Side-chain swaps in a minibinder against a GFA family protein

The target was a GFA family protein from Xanthomonadales, possibly a single domain of it. Its site combined strand residues, including V37, V56, K93, K100, L102, R118 and L120, with neighboring loops. All structures were modelled, and every effect on binding was a computational judgment rather than a measurement.

Target sequence: MAAPRLQDAGLEAARLEGACHCGAVRVSIPAAAVGVVICHCGDCRRLHGNGFAMLVADRDAVAWSGDADRVRHRTSPGVQRSFCPHCGSRLAKEPDDAPKLLLSAGLFDDARDRGAIRHLHVESAPTWDAVPPASPAA

Starting binder, 82 residues: SYKSLSEAEKREVRKEYMKRLLAKGEKLAANPDSDELKEAYLAIIKEMLPVFGLKGDEAVDQEALDNPEEYDNYAFAYFYNQ

The predicted pose of the binder on its target:
Amino acid sequence: MAAPRLQDAGLEAARLEGACHCGAVRVSIPAAAVGVVICHCGDCRRLHGNGFAMLVADRDAVAWSGDADRVRHRTSPGVQRSFCPHCGSRLAKEPDDAPKLLLSAGLFDDARDRGAIRHLHVESAPTWDAVPPASPAA
Amino acid sequence: SYKSLSEAEKREVRKEYMKRLLAKGEKLAANPDSDELKEAYLAIIKEMLPVFGLKGDEAVDQEALDNPEEYDNYAFAYFYNQ
């Protein structure tokens, strides 16, 4: 029996629903079966206070809604990061012309129990940010 | 080397590898038992990892073959958080 793909049994049609703290900006993405990716680089720490936990979604599958539009701030050439203009919730990292976006995982209550977690740039993580043992060093 | 490239050049290298990876990963996901597609997908991974200063890992390679769409998402996150 072959292992089912993500779209089996309607999983491709399932969506995660997320919102900023105040509810004014809402976002919907296809349900991701993947675990959360957390980046510990200096830019992510400065912007988020800790590692940036994100879900990856195809750009054309992300649906924004709600009473306010997200505000985008260019953090480097080719990259904008977005937030709610009312409450400041960080929403996404949005590389220009890329096929995907990086959504803040914290926006999605239903993502809090998602599978394996991978960490990026763990060498930059501060001592207060407890990073569990990663994969063995190569 | 990649480290010495301008930011515009780095973006183009990332775009090219993402394009190749996504195209092959989609084909492999649609035909998961093809040894030819598995080999081609791994060949892209083995070519790109040294470009970005990374080492391969057989357990990670097997995960990529088992779920290439998930691996594509991890690669995307990596490329845009360097």

The binder met the site mainly through its fourth helix, with further contacts from the first and third. Each variant was made from the running best, initially the starting design, and compared with it. Swaps always refer to the binder.

The first variant was A77L, in the fourth helix, where alanine rested against target V37. Predicted binding worsened, and the swap was dropped. The model could not place this binder reliably, suggesting that the close approach to V37 left too little room for leucine.

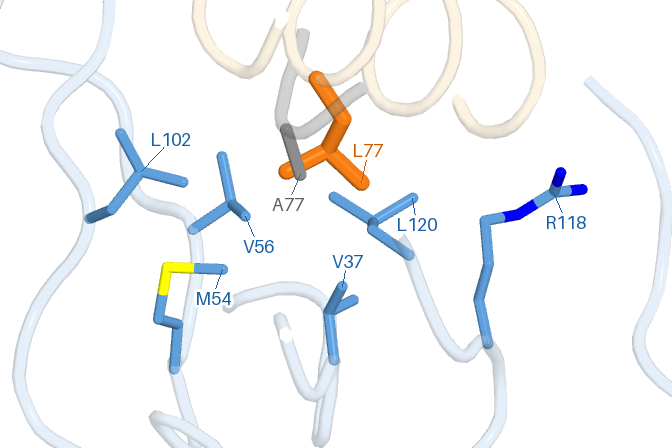
A77L near target V37, V56 and L102, with the old side chain gray, the new one orange and target residues blue. Each close-up shows one of several predicted models, with close polar atoms joined by dashes; some don't hold up in repeat predictions, and the text doesn't count them.

S34N changed a loop serine that had no consistent target contact. According to the structural model, binding was essentially unaffected, and the swap was not kept. Asparagine also stayed clear of the target, and the loss of packing between binder Y74 and target V37 carried no evident cost.

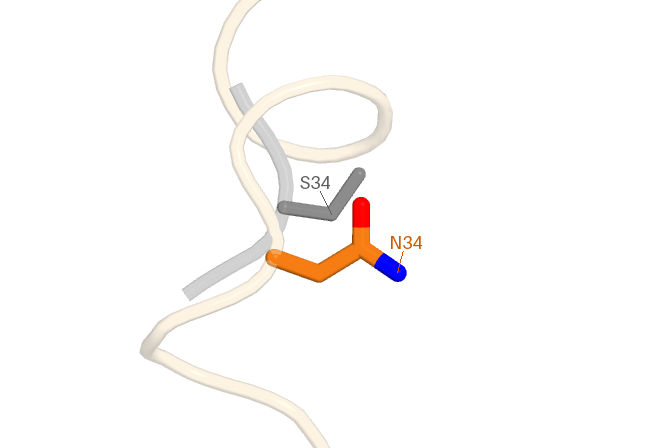
S34N, with no target residue near enough to be shown.

Y74D replaced a fourth-helix tyrosine that lay against target V37 and R118. The model indicated severely impaired binding, and tyrosine stayed. No dependable binding arrangement emerged. Although aspartate could in principle pair with arginine, the position probably needed a broad ring to cover valine and the hydrocarbon stretch of R118.

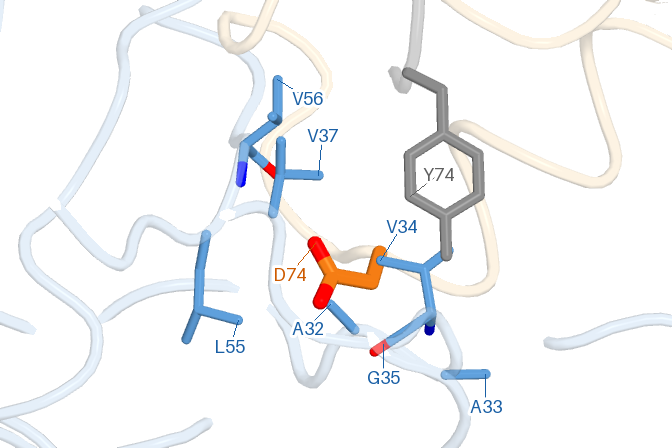
Y74D overlaid on the earlier design's pose, near target G35, V37 and V56.

F76M altered the fourth-helix phenylalanine nestled among target V56, P95, A98, K100 and L102. Following this swap, the binder was predicted to bind far more weakly, and its placement became uncertain. Methionine is hydrophobic too, so the flat, rigid shape of phenylalanine likely mattered. The swap was discarded.

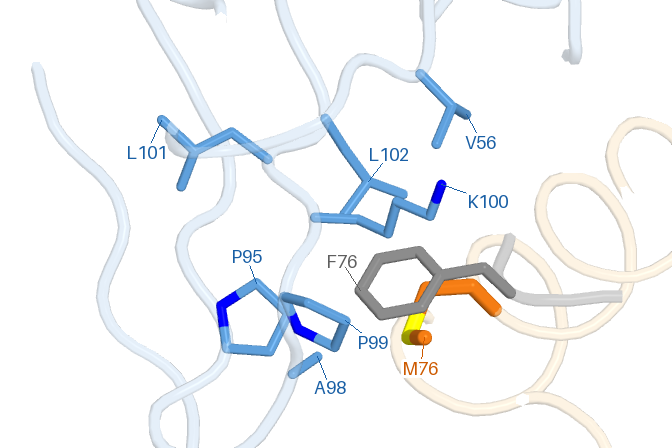
F76M among target V56, P95, A98, K100 and L102.

E7M changed a first-helix glutamate with no regular target partner. It left predicted binding about the same and was not retained. Methionine found no partner either. Binder Y74 traded target V37 for L120, while binder L22 and N81 lost touch with P99 and M54, respectively, apparently to little net effect.

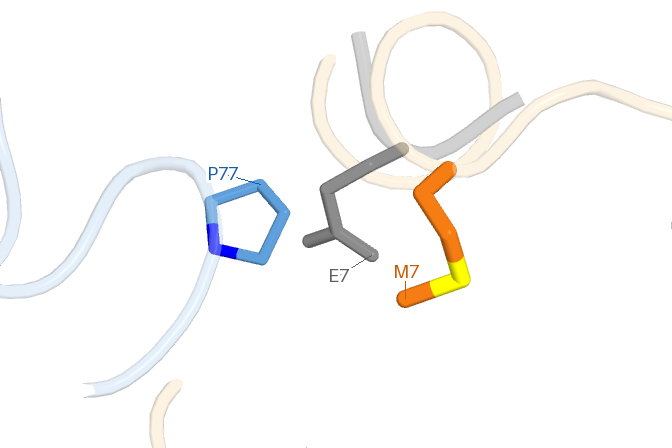
E7M near target P77.

L22I+Y74F combined a first-helix swap, where leucine touched target P99 and K100, with another at the tyrosine against V37 and R118. The computed verdict was improved binding, and the pair became the running best. I22 kept the contacts of leucine, while F74 added target G35 and A116. Binder F76 also reached P99 and N73 hydrogen-bonded to the V56 backbone, although E26 came near the like-charged target D58. Removing the hydroxyl may have let the ring settle onto a nonpolar surface, but neither swap was tested alone.

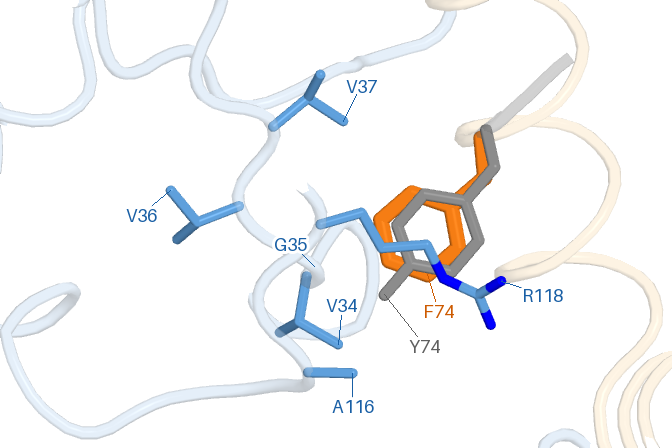
Y74F beside target G35, V37, A116 and R118.

E70L replaced a fourth-helix glutamate that only grazed target V34, G35 and A116. The structural model predicted increased binding, and the swap was carried forward. Leucine packed against target A33. This edge of the site consisted of small, uncharged residues, which probably suited a hydrophobic side chain better than a carboxylate.

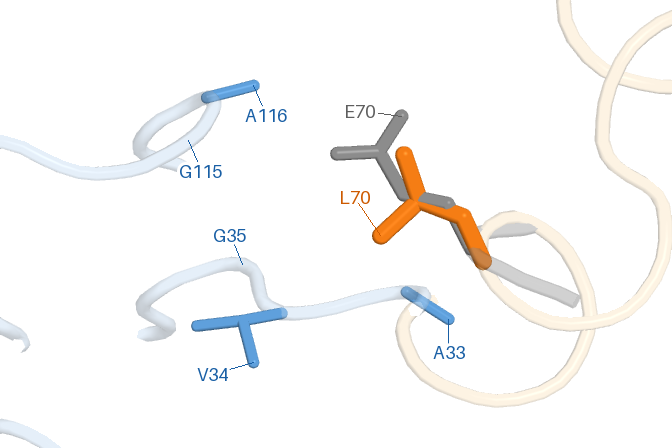
E70L near target A33, V34, G35 and A116.

F74D+Q82R changed the ring covering target G35, V37, A116 and R118, along with the terminal glutamine that brushed H121. Model output pointed to greatly impaired binding, with no reliable docking, and both swaps were dropped. The earlier Y74D result made aspartate the likely cause, leaving the effect of Q82R unknown.

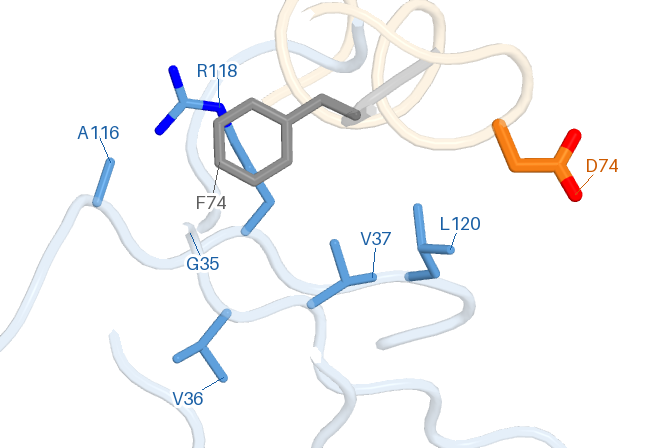
F74D superimposed on the earlier design's pose, near target G35, V37, A116 and R118.

N73V+Y80D altered two fourth-helix residues. N73 had hydrogen-bonded to target K100 and the A33 backbone while touching V56. Y80 had packed against P95 and A98, with a backbone hydrogen bond to K93. After these swaps, the binder was expected to bind much more weakly, and they were rejected. The model settled on no convincing complex. Valine lacks a hydrogen-bonding side chain and aspartate is a poor cover for proline and alanine, so either could have been responsible.

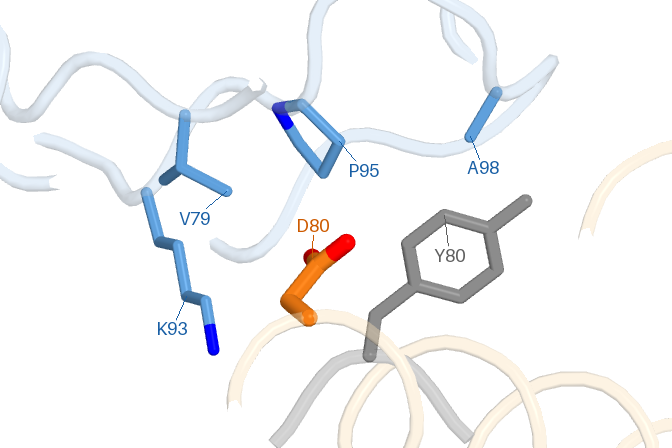
Y80D near target K93, P95 and A98.

Y71L+D72N changed fourth-helix residues that lightly touched target A138 and K100, respectively. The pair weakened predicted binding and was set aside. L71 made no consistent contact, and N72 still only skimmed K100. The binder shifted, gaining a backbone hydrogen bond between its E58 and target R118 but losing the E63 salt bridge to R118 and the L70 packing on A33. These peripheral residues may have helped position the helix.

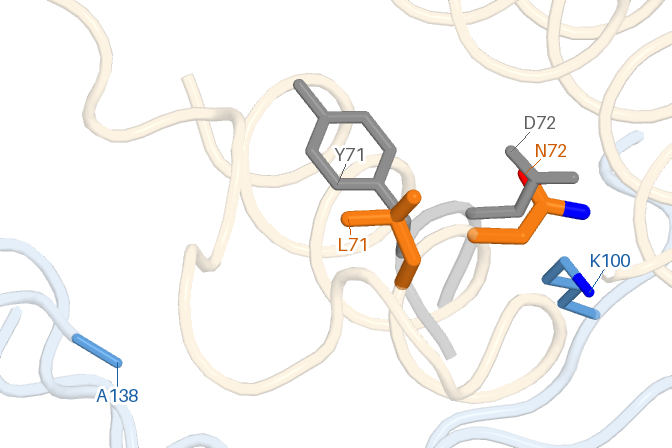
Y71L+D72N near target K100 and A138.

N73S+F74N replaced both the asparagine linking target A33, V56 and K100 and the adjacent ring over G35, V37, A116 and R118. The predicted verdict was much worse binding, so neither was kept. The binder had no well-defined placement. Serine may have been too short for the hydrogen bonds, and asparagine too small and polar to replace the ring, but their effects could not be separated.

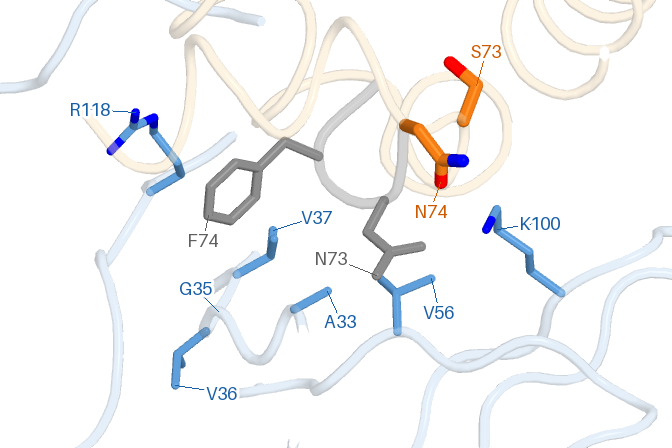
N73S+F74N laid over the earlier design's pose, near target A33, V37, V56, K100 and R118.

I22T+D57Y changed the isoleucine against target P99 and K100 and a loop aspartate with no stable partner. According to the model, binding decreased, and the running best stood. T22 no longer engaged the target, Y57 just brushed A137, and binder Y78 gained packing on L120. Lost hydrophobic contact at position 22 was a plausible cause, though D57Y could have contributed.

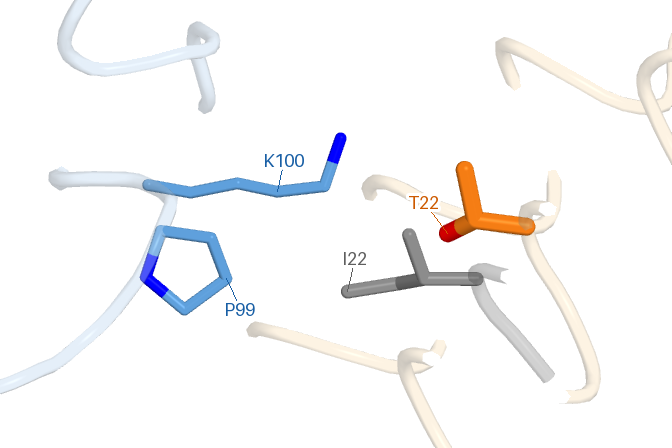
I22T beside target P99 and K100.

F76R+Q82H replaced the phenylalanine among target V56, P95, A98, K100 and L102, and the glutamine at the fringe of H121. The model reported sharply impaired binding and gave no trustworthy arrangement, so the pair was discarded. Arginine would bring positive charge into a largely hydrophobic pocket beside a lysine, making it the likelier cause, although it was not isolated.

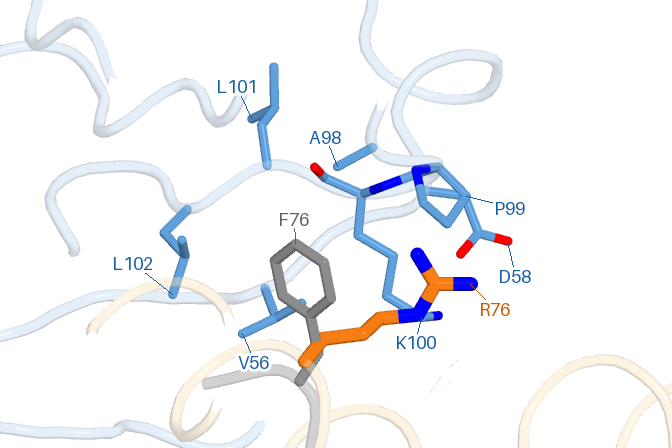
F76R overlaid on the earlier design's pose, near target V56, A98, K100 and L102.

F76I changed the same pocket-filling phenylalanine alone. With this swap, the binder was predicted to bind more weakly, and phenylalanine stayed. I76 touched only target K100, which binder I22 no longer reached. New packing of binder M18 on A98 and N81 on M54 did not compensate. The shorter, branched side chain apparently could not span the pocket.

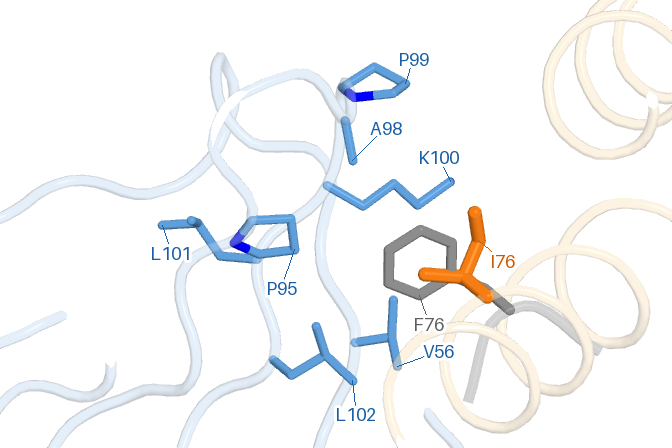
F76I among target V56, P95, A98, K100 and L102.

E26K+N81S changed a first-helix glutamate, then without a steady contact, and a loop asparagine near the C-terminus. N81 had packed on target C39 and L120 and hydrogen-bonded to K93 and the H121 backbone. The pair strengthened predicted binding and became the running best. K26 formed a salt bridge with target D58, where glutamate had earlier presented a like charge. S81 gave up C39, L120 and K93 but kept the backbone bond and added another hydrogen bond to H121, while binder Y78 packed on L120. The charge reversal offered an appealing explanation, but the credit belonged to the pair.

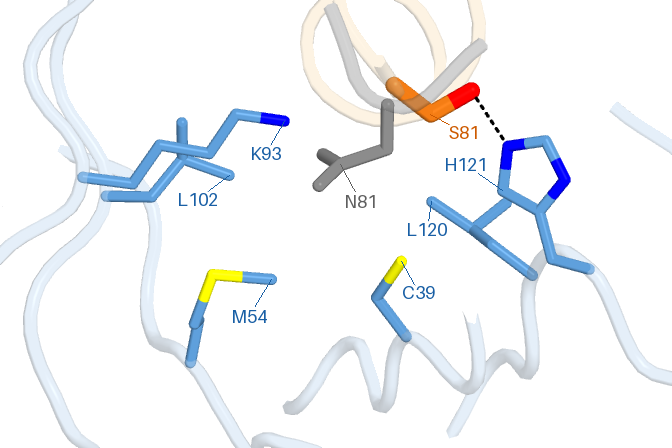
N81S near target C39, K93, L120 and H121.

F79I replaced a fourth-helix phenylalanine that made no sustained target contact. The computed verdict was improved binding, and the swap was kept. Isoleucine did not engage the target either, so its own contacts did not explain the gain. Binder K15 newly packed against target D97, hinting at an indirect adjustment.

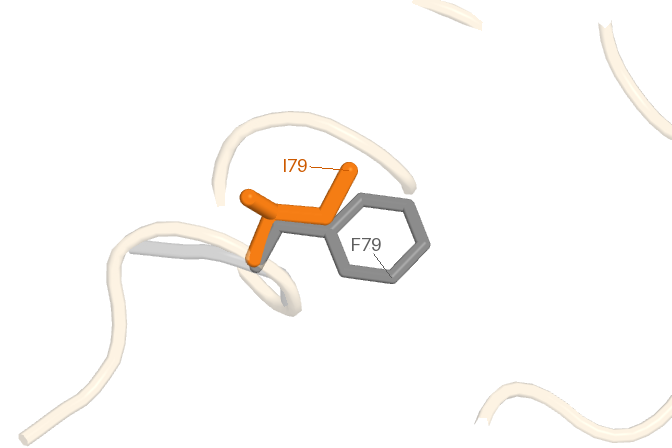
F79I, with no target residue within drawing range.

The best design overall carried L22I+E26K+E70L+Y74F+F79I+N81S and was predicted to bind far better than the start. In its confidently modelled interface, binder K15 formed a salt bridge with target D97, though binder E12 also lay near that aspartate, and S81 was not among the consistent contacts.

Final binder: SYKSLSEAEKREVRKEYMKRLIAKGKKLAANPDSDELKEAYLAIIKEMLPVFGLKGDEAVDQEALDNPELYDNFAFAYIYSQ

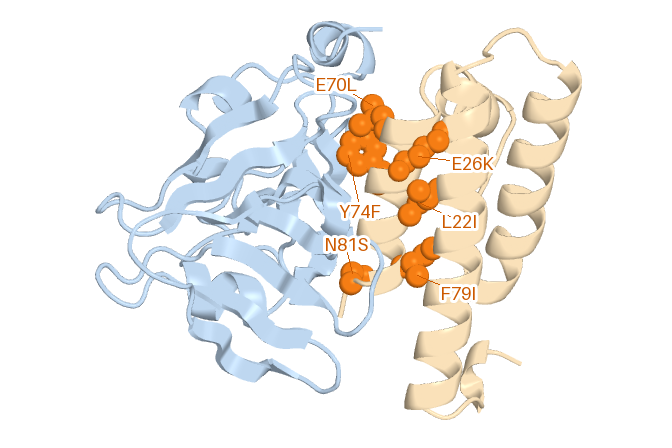
The whole final complex, with the target pale blue, the binder pale orange and side chains that differ from the start as orange spheres.

Overall, the predictions favored an interface carried by the binder's fourth helix: phenylalanine at 76 in the pocket around target V56 and L102, an aromatic ring at 74 over V37 and R118, small alanine at 77 against V37, and leucine at 70 on A33. Hydrogen-bonding N73, aromatic Y80 and hydrophobic I22 appeared worth preserving, though they were changed only in paired swaps. Isoleucine was preferred to phenylalanine at 79. Around this core, the favored design matched binder K15, K26 and E63 with the opposite charges of target D97, D58 and R118. The predictions argued against replacing the ring at 76, even with another hydrophobic side chain, placing small polar or acidic residues at 74, crowding position 77, or changing Y71 and D72 together.